# Nanobody variants against a Clostridium PRD domain

A helical methionine, flanked by isoleucines and lysines, marks the site examined here on a PRD domain-containing protein from Clostridium. Every structure and binding outcome below is computed, and none comes from an assay.

Target: METKETAFIVDKFFLTLKEEFNINLSAKPDNRYKLILYVAPMINRLKYMHCIPNSIDKKIIETYKTEFKMAIELKYIIKEKLKLDIKMIDLAYIAMHLVSMCGLWKYKFNTIIVCDYDESILSFIKDKIKDCFGEKLKITRFYDYQEFMYEEKEKLKEVELIITTSTIADITDIPFIRINPEIEQNDLDMIKEYLDTYKRR

Starting nanobody: QVKLEESGGGLVQAGGSLRLSCAASGSISSIVLSGWFRQAPGKEREFVADILDDTSKTYYADSVKGRFTIYRDNYKNTVYLQMNSLKPEDTAVYYCNAFDLDTVEEYWGQGTQVTVSS

Co-folded model of the target and the binder:
Amino acid sequence: METKETAFIVDKFFLTLKEEFNINLSAKPDNRYKLILYVAPMINRLKYMHCIPNSIDKKIIETYKTEFKMAIELKYIIKEKLKLDIKMIDLAYIAMHLVSMCGLWKYKFNTIIVCDYDESILSFIKDKIKDCFGEKLKITRFYDYQEFMYEEKEKLKEVELIITTSTIADITDIPFIRINPEIEQNDLDMIKEYLDTYKRR
Amino acid sequence: QVKLEESGGGLVQAGGSLRLSCAASGSISSIVLSGWFRQAPGKEREFVADILDDTSKTYYADSVKGRFTIYRDNYKNTVYLQMNSLKPEDTAVYYCNAFDLDTVEEYWGQGTQVTVSS
């Protein structure tokens, strides 16, 4: 059974996230209970300061910075209601738990397509990739090989994945997956495996 | 690599005012929370005030509410603590700190002495 105090803190936190970050965690009832189950023991630990050592996976924090900023809002709520001084390392652990609750906060791979075939084939590739993977990747631009070869590196710095019908290994360090223009099942399986493996870290 | 430099401390009579400054330099784009703590001789360091860099939301210890104001100048990368109606009990070394989201580390200044005489 949660305490009334912990439940109040969690409800105020969810309201703050809705107002400041436009995120509605209370839309899934389990999120409230999961967070109460975490926060109640955390409050008890703050009195004894037996926190887990400072070994935090910086890769997770770098990927989910928004959840970390959300956790900082809980710092103010707990200071106001309980007068407890939450350490910043404790906020990092809260952020990691928020990542778990939020289900990897709508991350989409920033993706471009490199295709040397005509517009009919490009349109088929666009539609198929969007149909199969539109919830996990965002296609921001389409290139033929020559356009891609001469594109400024600065414009490509936020690109995380290239789907290509051409061999481009010698001209880019950006991760890429080469597909057939007909898009065979093996092509789809390679893309799916890449997206799932990154999420499983 | 964040460097914090405090200034503005000194000797002041009770009822007076001081403004502390904390200038941040280095790789500061990932600083998300800045604040002030203080430590009197023989006592533990205690929280005074903090400010969220993204939203300017502030929080104060009860002992300073209504007398102290924290605010930020984003163009100067400087956090200020305006201290009014100072009391001898406010005598302490004041430290600014900042939290860097990318390194998951707190940074502290060297401290500036504030002395409030009767």

Numbering is sequential along each chain, with no antibody scheme. Each variant mutates the reference, meaning the best nanobody so far.

## 1. Positions 99 and 106

Phenylalanine 99 goes to glycine and glutamate 106 to aspartate, both in CDR3. Both old residues contact target Met88, and Phe99 also meets target Phe68. Applied to the starting design, the pair favors predicted binding and becomes the reference.

Gly99 only grazes Met88, while Asp106 packs against it and hydrogen-bonds to its backbone. Binder Val104 also reaches Met88. Less bulk may let the loop settle closer, though neither mutation is isolated.

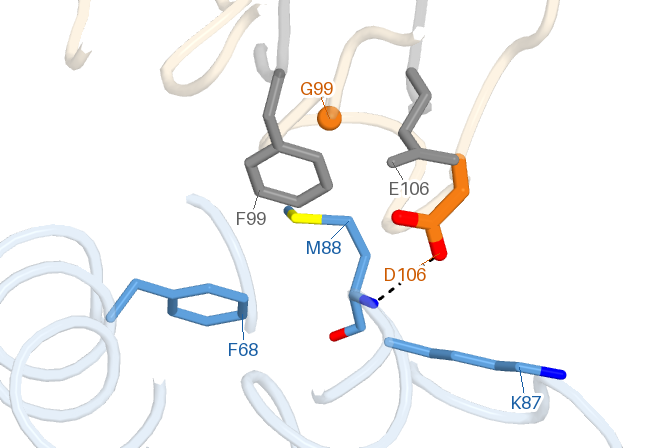
Phenylalanine 99 to glycine and glutamate 106 to aspartate near Phe68, Lys87 and Met88, with old side chains gray, new ones orange and target residues blue. Dashes in these pictures mark polar contacts in a single prediction; the discussion ignores those that don't recur across predictions.

## 2. Positions 59 and 106

Tyrosine 59 to arginine changes a CDR2 ring lying against target Tyr76 and Lys79. Aspartate 106 to asparagine neutralizes the partner of target Met88. Seemingly, predicted affinity is far lower than the reference's.

No reliable pose emerges. Arginine may be repelled by Lys79, but either mutation could be responsible.

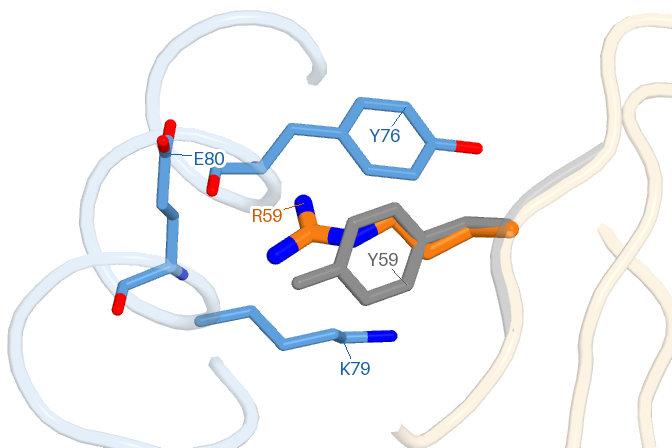
Tyrosine 59 to arginine, overlaid on the reference pose, near target Tyr76, Lys79 and Glu80.

## 3. Positions 104 and 106

Valine 104, touching target Ile61, Met88 and Ile89, goes to leucine. Aspartate 106, bonded to the Met88 backbone, goes to glutamate. With these, modelled binding stays about where it was, and the reference stands.

Leu104 meets target Ile89 and Ala92, while Glu106 loses the hydrogen bond and approaches negatively charged target Asp85. A new salt bridge from binder Asp102 to target Lys58 may compensate.

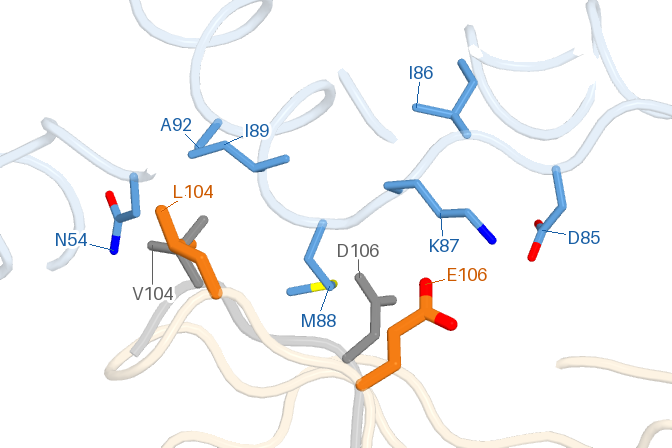
Valine 104 to leucine and aspartate 106 to glutamate near target Asp85, Met88, Ile89 and Ala92.

## 4. Positions 53 and 102

Aspartate 53 to serine changes a CDR2 residue with no lasting target contact. Aspartate 102 to serine changes one near the like charge of target Glu62. The predicted affinity exceeds the reference's, and both mutations carry forward.

Ser53 still has no steady partner, and Ser102 brushes target Lys58 and Glu62. Shedding negative charge might help, but the gain cannot be assigned to either position.

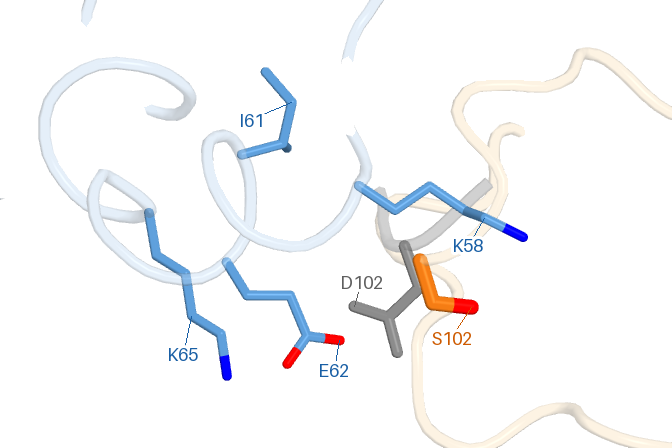
Aspartate 102 to serine near target Lys58, Ile61, Glu62 and Lys65.

## 5. Position 101

Leucine 101, resting on target Ile61, Lys65 and Phe68, goes to lysine. Predicted affinity is up, making this the reference.

Lys101 keeps only Ile61, but binder Thr103 gains a backbone hydrogen bond to target Lys58, and binder Val104 reaches target Ile56. The benefit plausibly comes from reseating CDR3, even though binder Lys57 loses its salt bridge to target Glu73.

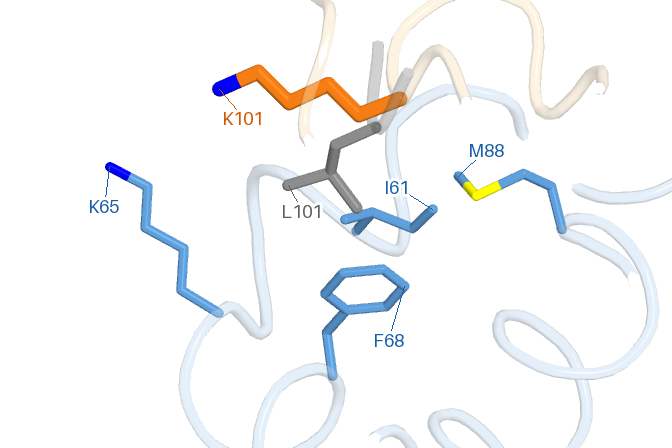
Leucine 101 to lysine near target Ile61, Lys65, Phe68 and Met88.

## 6. Positions 99 and 104

Glycine 99, skimming target Met88, goes to methionine. Valine 104, nestled among target Ile56, Lys58, Ile61, Met88 and Ile89, goes to leucine. This binder is predicted to stick less well than the reference.

Met99 reaches target Lys75, Met88 and Leu91, while Leu104 gives up Lys58 and Ile61. Binder residues 103 to 105 lose their hydrogen bonds to target Asn54 and Lys58, suggesting that added bulk displaces the loop.

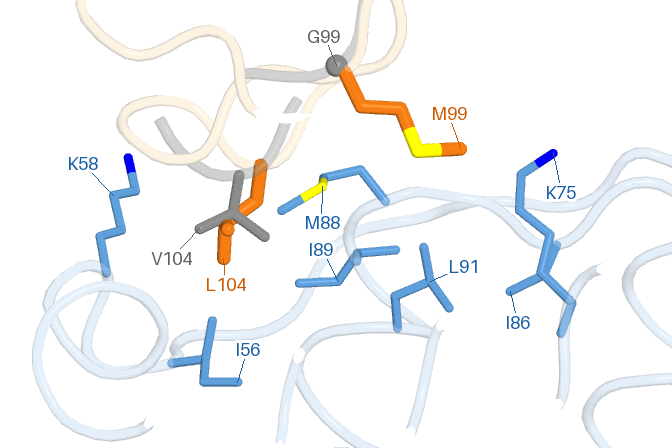
Glycine 99 to methionine and valine 104 to leucine near target Ile56, Lys75, Met88 and Ile89.

## 7. Positions 54 and 105

Binder aspartate 54, salt-bridged to target Lys69, goes to asparagine. Glutamate 105, hydrogen-bonded to target Asn54, goes to phenylalanine. Together they strongly disfavor predicted binding.

The new asparagine finds no stable partner, and Phe105 only brushes target Met88. Binder Thr103 and Val104 also lose their backbone hydrogen bonds. Removing polar anchors from two loops probably explains the drop.

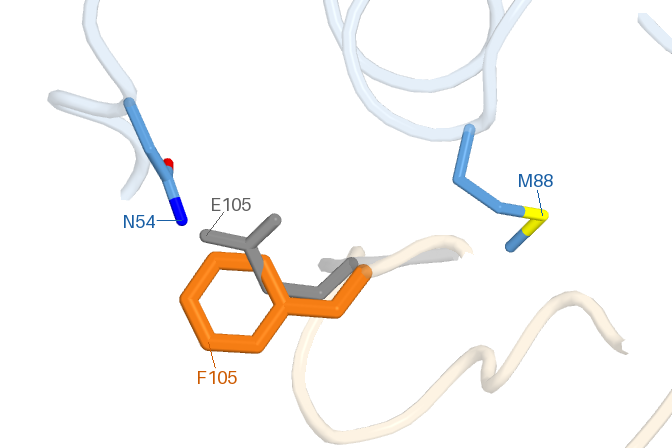
Glutamate 105 to phenylalanine near target Asn54 and Met88.

## 8. Positions 100 and 106

Aspartate 100, grazing target Met88, goes to phenylalanine. Aspartate 106, which contacts target Lys87 and bonds to the Met88 backbone, goes to glycine. Computed affinity appears far below the reference's.

The complex has no dependable pose. Glycine cannot make the side-chain hydrogen bond, and phenylalanine may crowd the loop, but the effects are inseparable.

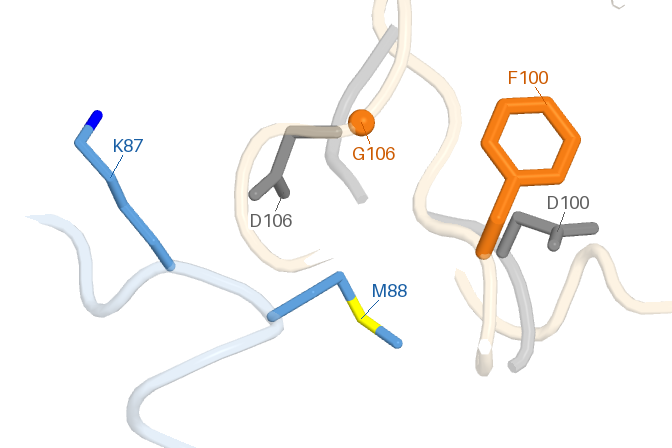
Aspartate 100 to phenylalanine and aspartate 106 to glycine, overlaid on the reference pose, near target Lys87 and Met88.

## 9. Position 99

Glycine 99, in light contact with target Met88, goes to serine. Modelled binding gets much worse.

Ser99 touches Met88 just as lightly, yet binder Glu105 loses target Asn54 and binder Asp106 loses target Lys87. New CDR2 contacts with target Glu73 do not make up for this. The loop may depend on glycine's flexibility or its lack of a side chain.

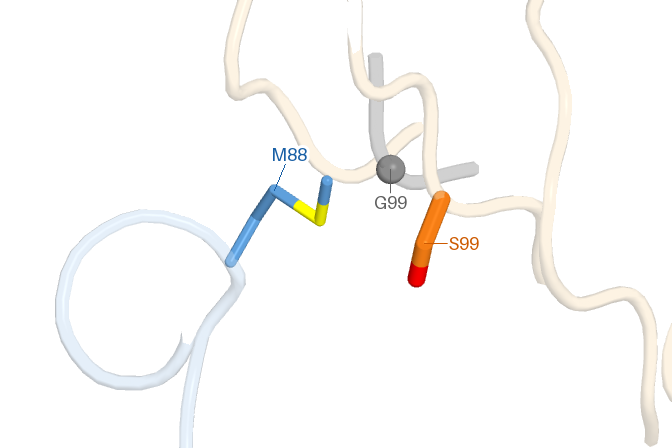
Glycine 99 to serine beside target Met88.

## 10. Position 102

Serine 102, brushing target Lys58, goes back to aspartate. The expected affinity roughly equals that of the reference, which stays.

Asp102 makes the same marginal contact. Charge here seems to matter little in this background, which weakens charge relief at 102 as the explanation for variant 4.

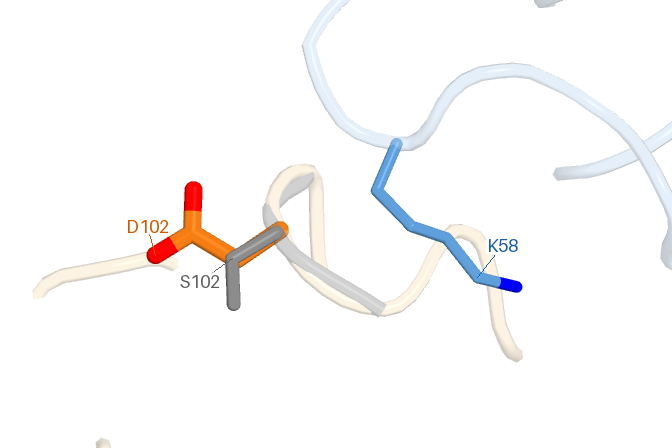
Serine 102 to aspartate beside target Lys58.

## 11. Position 100

Aspartate 100, at the edge of target Met88, goes to serine. Predicted affinity is essentially flat, so the reference is unchanged.

Ser100 is equally peripheral, and binder Thr103 loses its hydrogen bond to target Lys58 at little apparent cost. Either small polar residue seems acceptable.

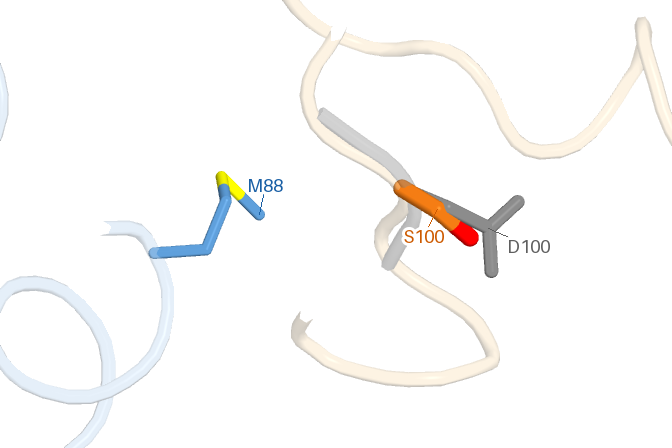
Aspartate 100 to serine beside target Met88.

## 12. Positions 101 and 106

Lysine 101, against target Ile61, goes to serine. Aspartate 106, against target Lys87 and Met88, goes to glutamate. This binder is expected to hold far less well than the reference.

Both positions keep their contacts, but Glu106 nears target Asp85, binder Glu105 loses target Asn54, and binder Val32 leaves Met88. Repulsion may contribute, although variant 3 tolerates glutamate, so Ser101 or the combination could matter more.

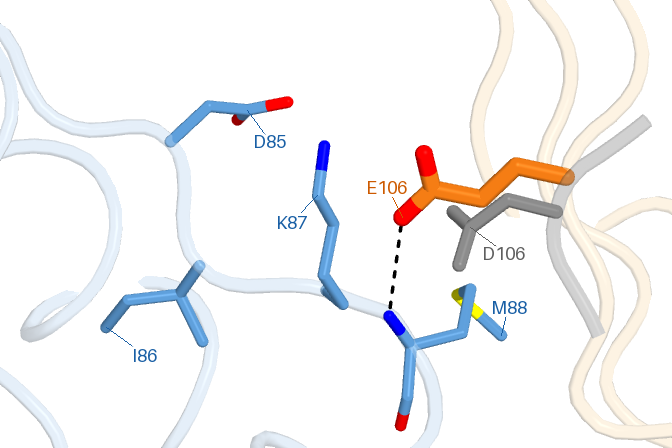
Aspartate 106 to glutamate near target Asp85, Ile86, Lys87 and Met88.

## 13. Positions 32 and 104

Valine 32 in CDR1, touching target Phe68 and Met88, goes to threonine. Valine 104, in the hydrophobic patch around target Ile61 and Ile89, goes to phenylalanine. The pair heavily disfavors computed binding.

Thr32 loses Phe68. Phe104 packs widely, but the hydrogen bonds from binder residues 104 and 105 to target Asn54 disappear. The ring may be too large, and threonine too polar.

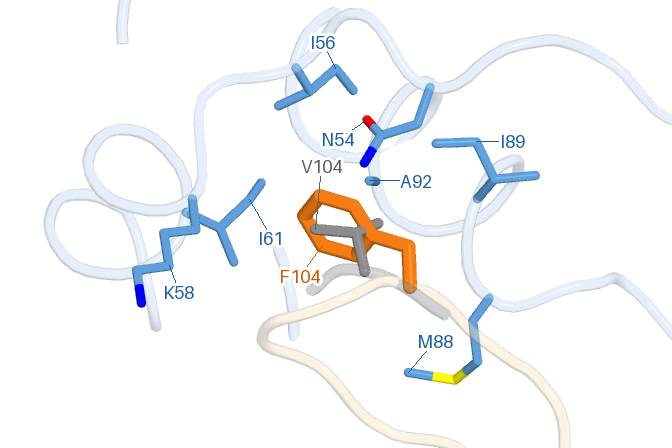
Valine 104 to phenylalanine among target Asn54, Ile56, Ile61, Met88 and Ile89.

## 14. Positions 50 and 105

Aspartate 50 in CDR2, hydrogen-bonded to target Tyr76, goes to leucine. Glutamate 105, hydrogen-bonded to target Asn54, goes to arginine. Predicted affinity looks much lower than the reference's.

The binder cannot be placed with confidence. Leucine cannot accept Tyr76's hydrogen bond, and arginine reverses the charge at 105, so either could be costly.

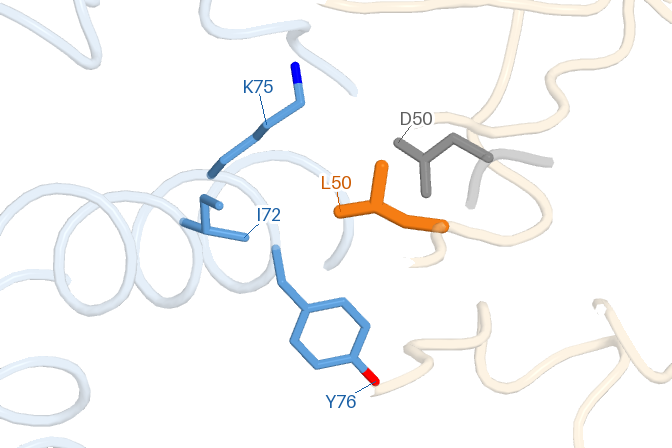
Aspartate 50 to leucine near target Ile72, Lys75 and Tyr76.

## 15. Positions 57 and 104

Lysine 57 in CDR2, just reaching target Glu73, goes to tyrosine. Valine 104, packed between target Ile56, Ile61, Met88 and Ile89, goes to alanine. Modelled binding becomes far weaker.

Tyr57 meets target Tyr76. Ala104 retains only Ile89, gaining a backbone hydrogen bond there. Alanine probably underfills the patch, though the tyrosine is not tested alone.

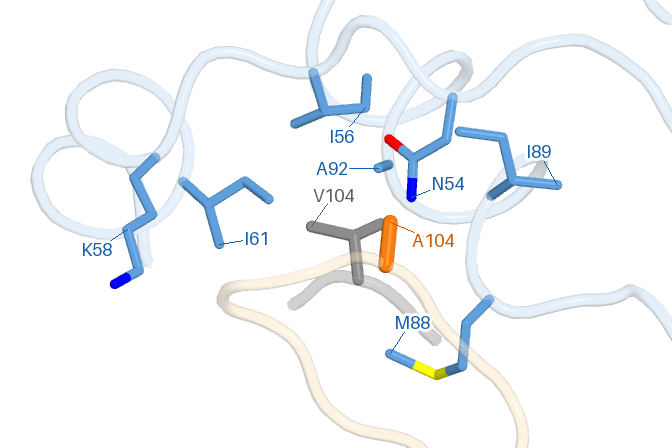
Valine 104 to alanine among target Ile56, Ile61, Met88 and Ile89.

## The resulting design

Variant 5 is the best overall, carrying Ser53, Gly99, Lys101, Ser102 and Asp106. Its predicted binding is far better than the starting design's, with moderate confidence in the interface.

Final nanobody: QVKLEESGGGLVQAGGSLRLSCAASGSISSIVLSGWFRQAPGKEREFVADILSDTSKTYYADSVKGRFTIYRDNYKNTVYLQMNSLKPEDTAVYYCNAGDKSTVEDYWGQGTQVTVSS

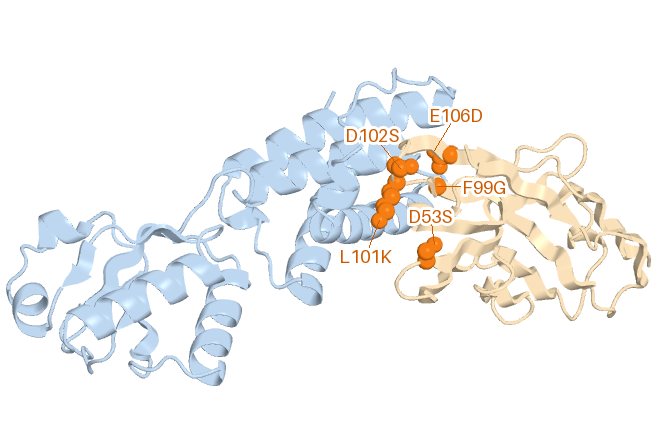
The final complex, with the target pale blue, the binder pale orange and side chains that differ from the start as orange spheres.

## What the target wants

The predictions favor a CDR3 fitted closely around target Met88. The clearest single-mutation evidence supports glycine over serine at binder position 99 and lysine over leucine at 101. Paired mutations suggest a medium hydrophobic residue, preferably valine, at 104, glutamate at 105 for target Asn54, and aspartate at 106 for the Met88 backbone.

Elsewhere, they favor keeping binder Val32 against target Phe68, binder Asp50 and Tyr59 against target Tyr76, and binder Asp54 opposite target Lys69, although none is tested alone. Positions 100 and 102 accept serine or aspartate.

The changes to avoid are adding a side chain at 99, placing a very large or very small residue at 104, and trading polar anchors for hydrophobic bulk. In these models, extra packing does not repay disrupting CDR3's hydrogen bonds.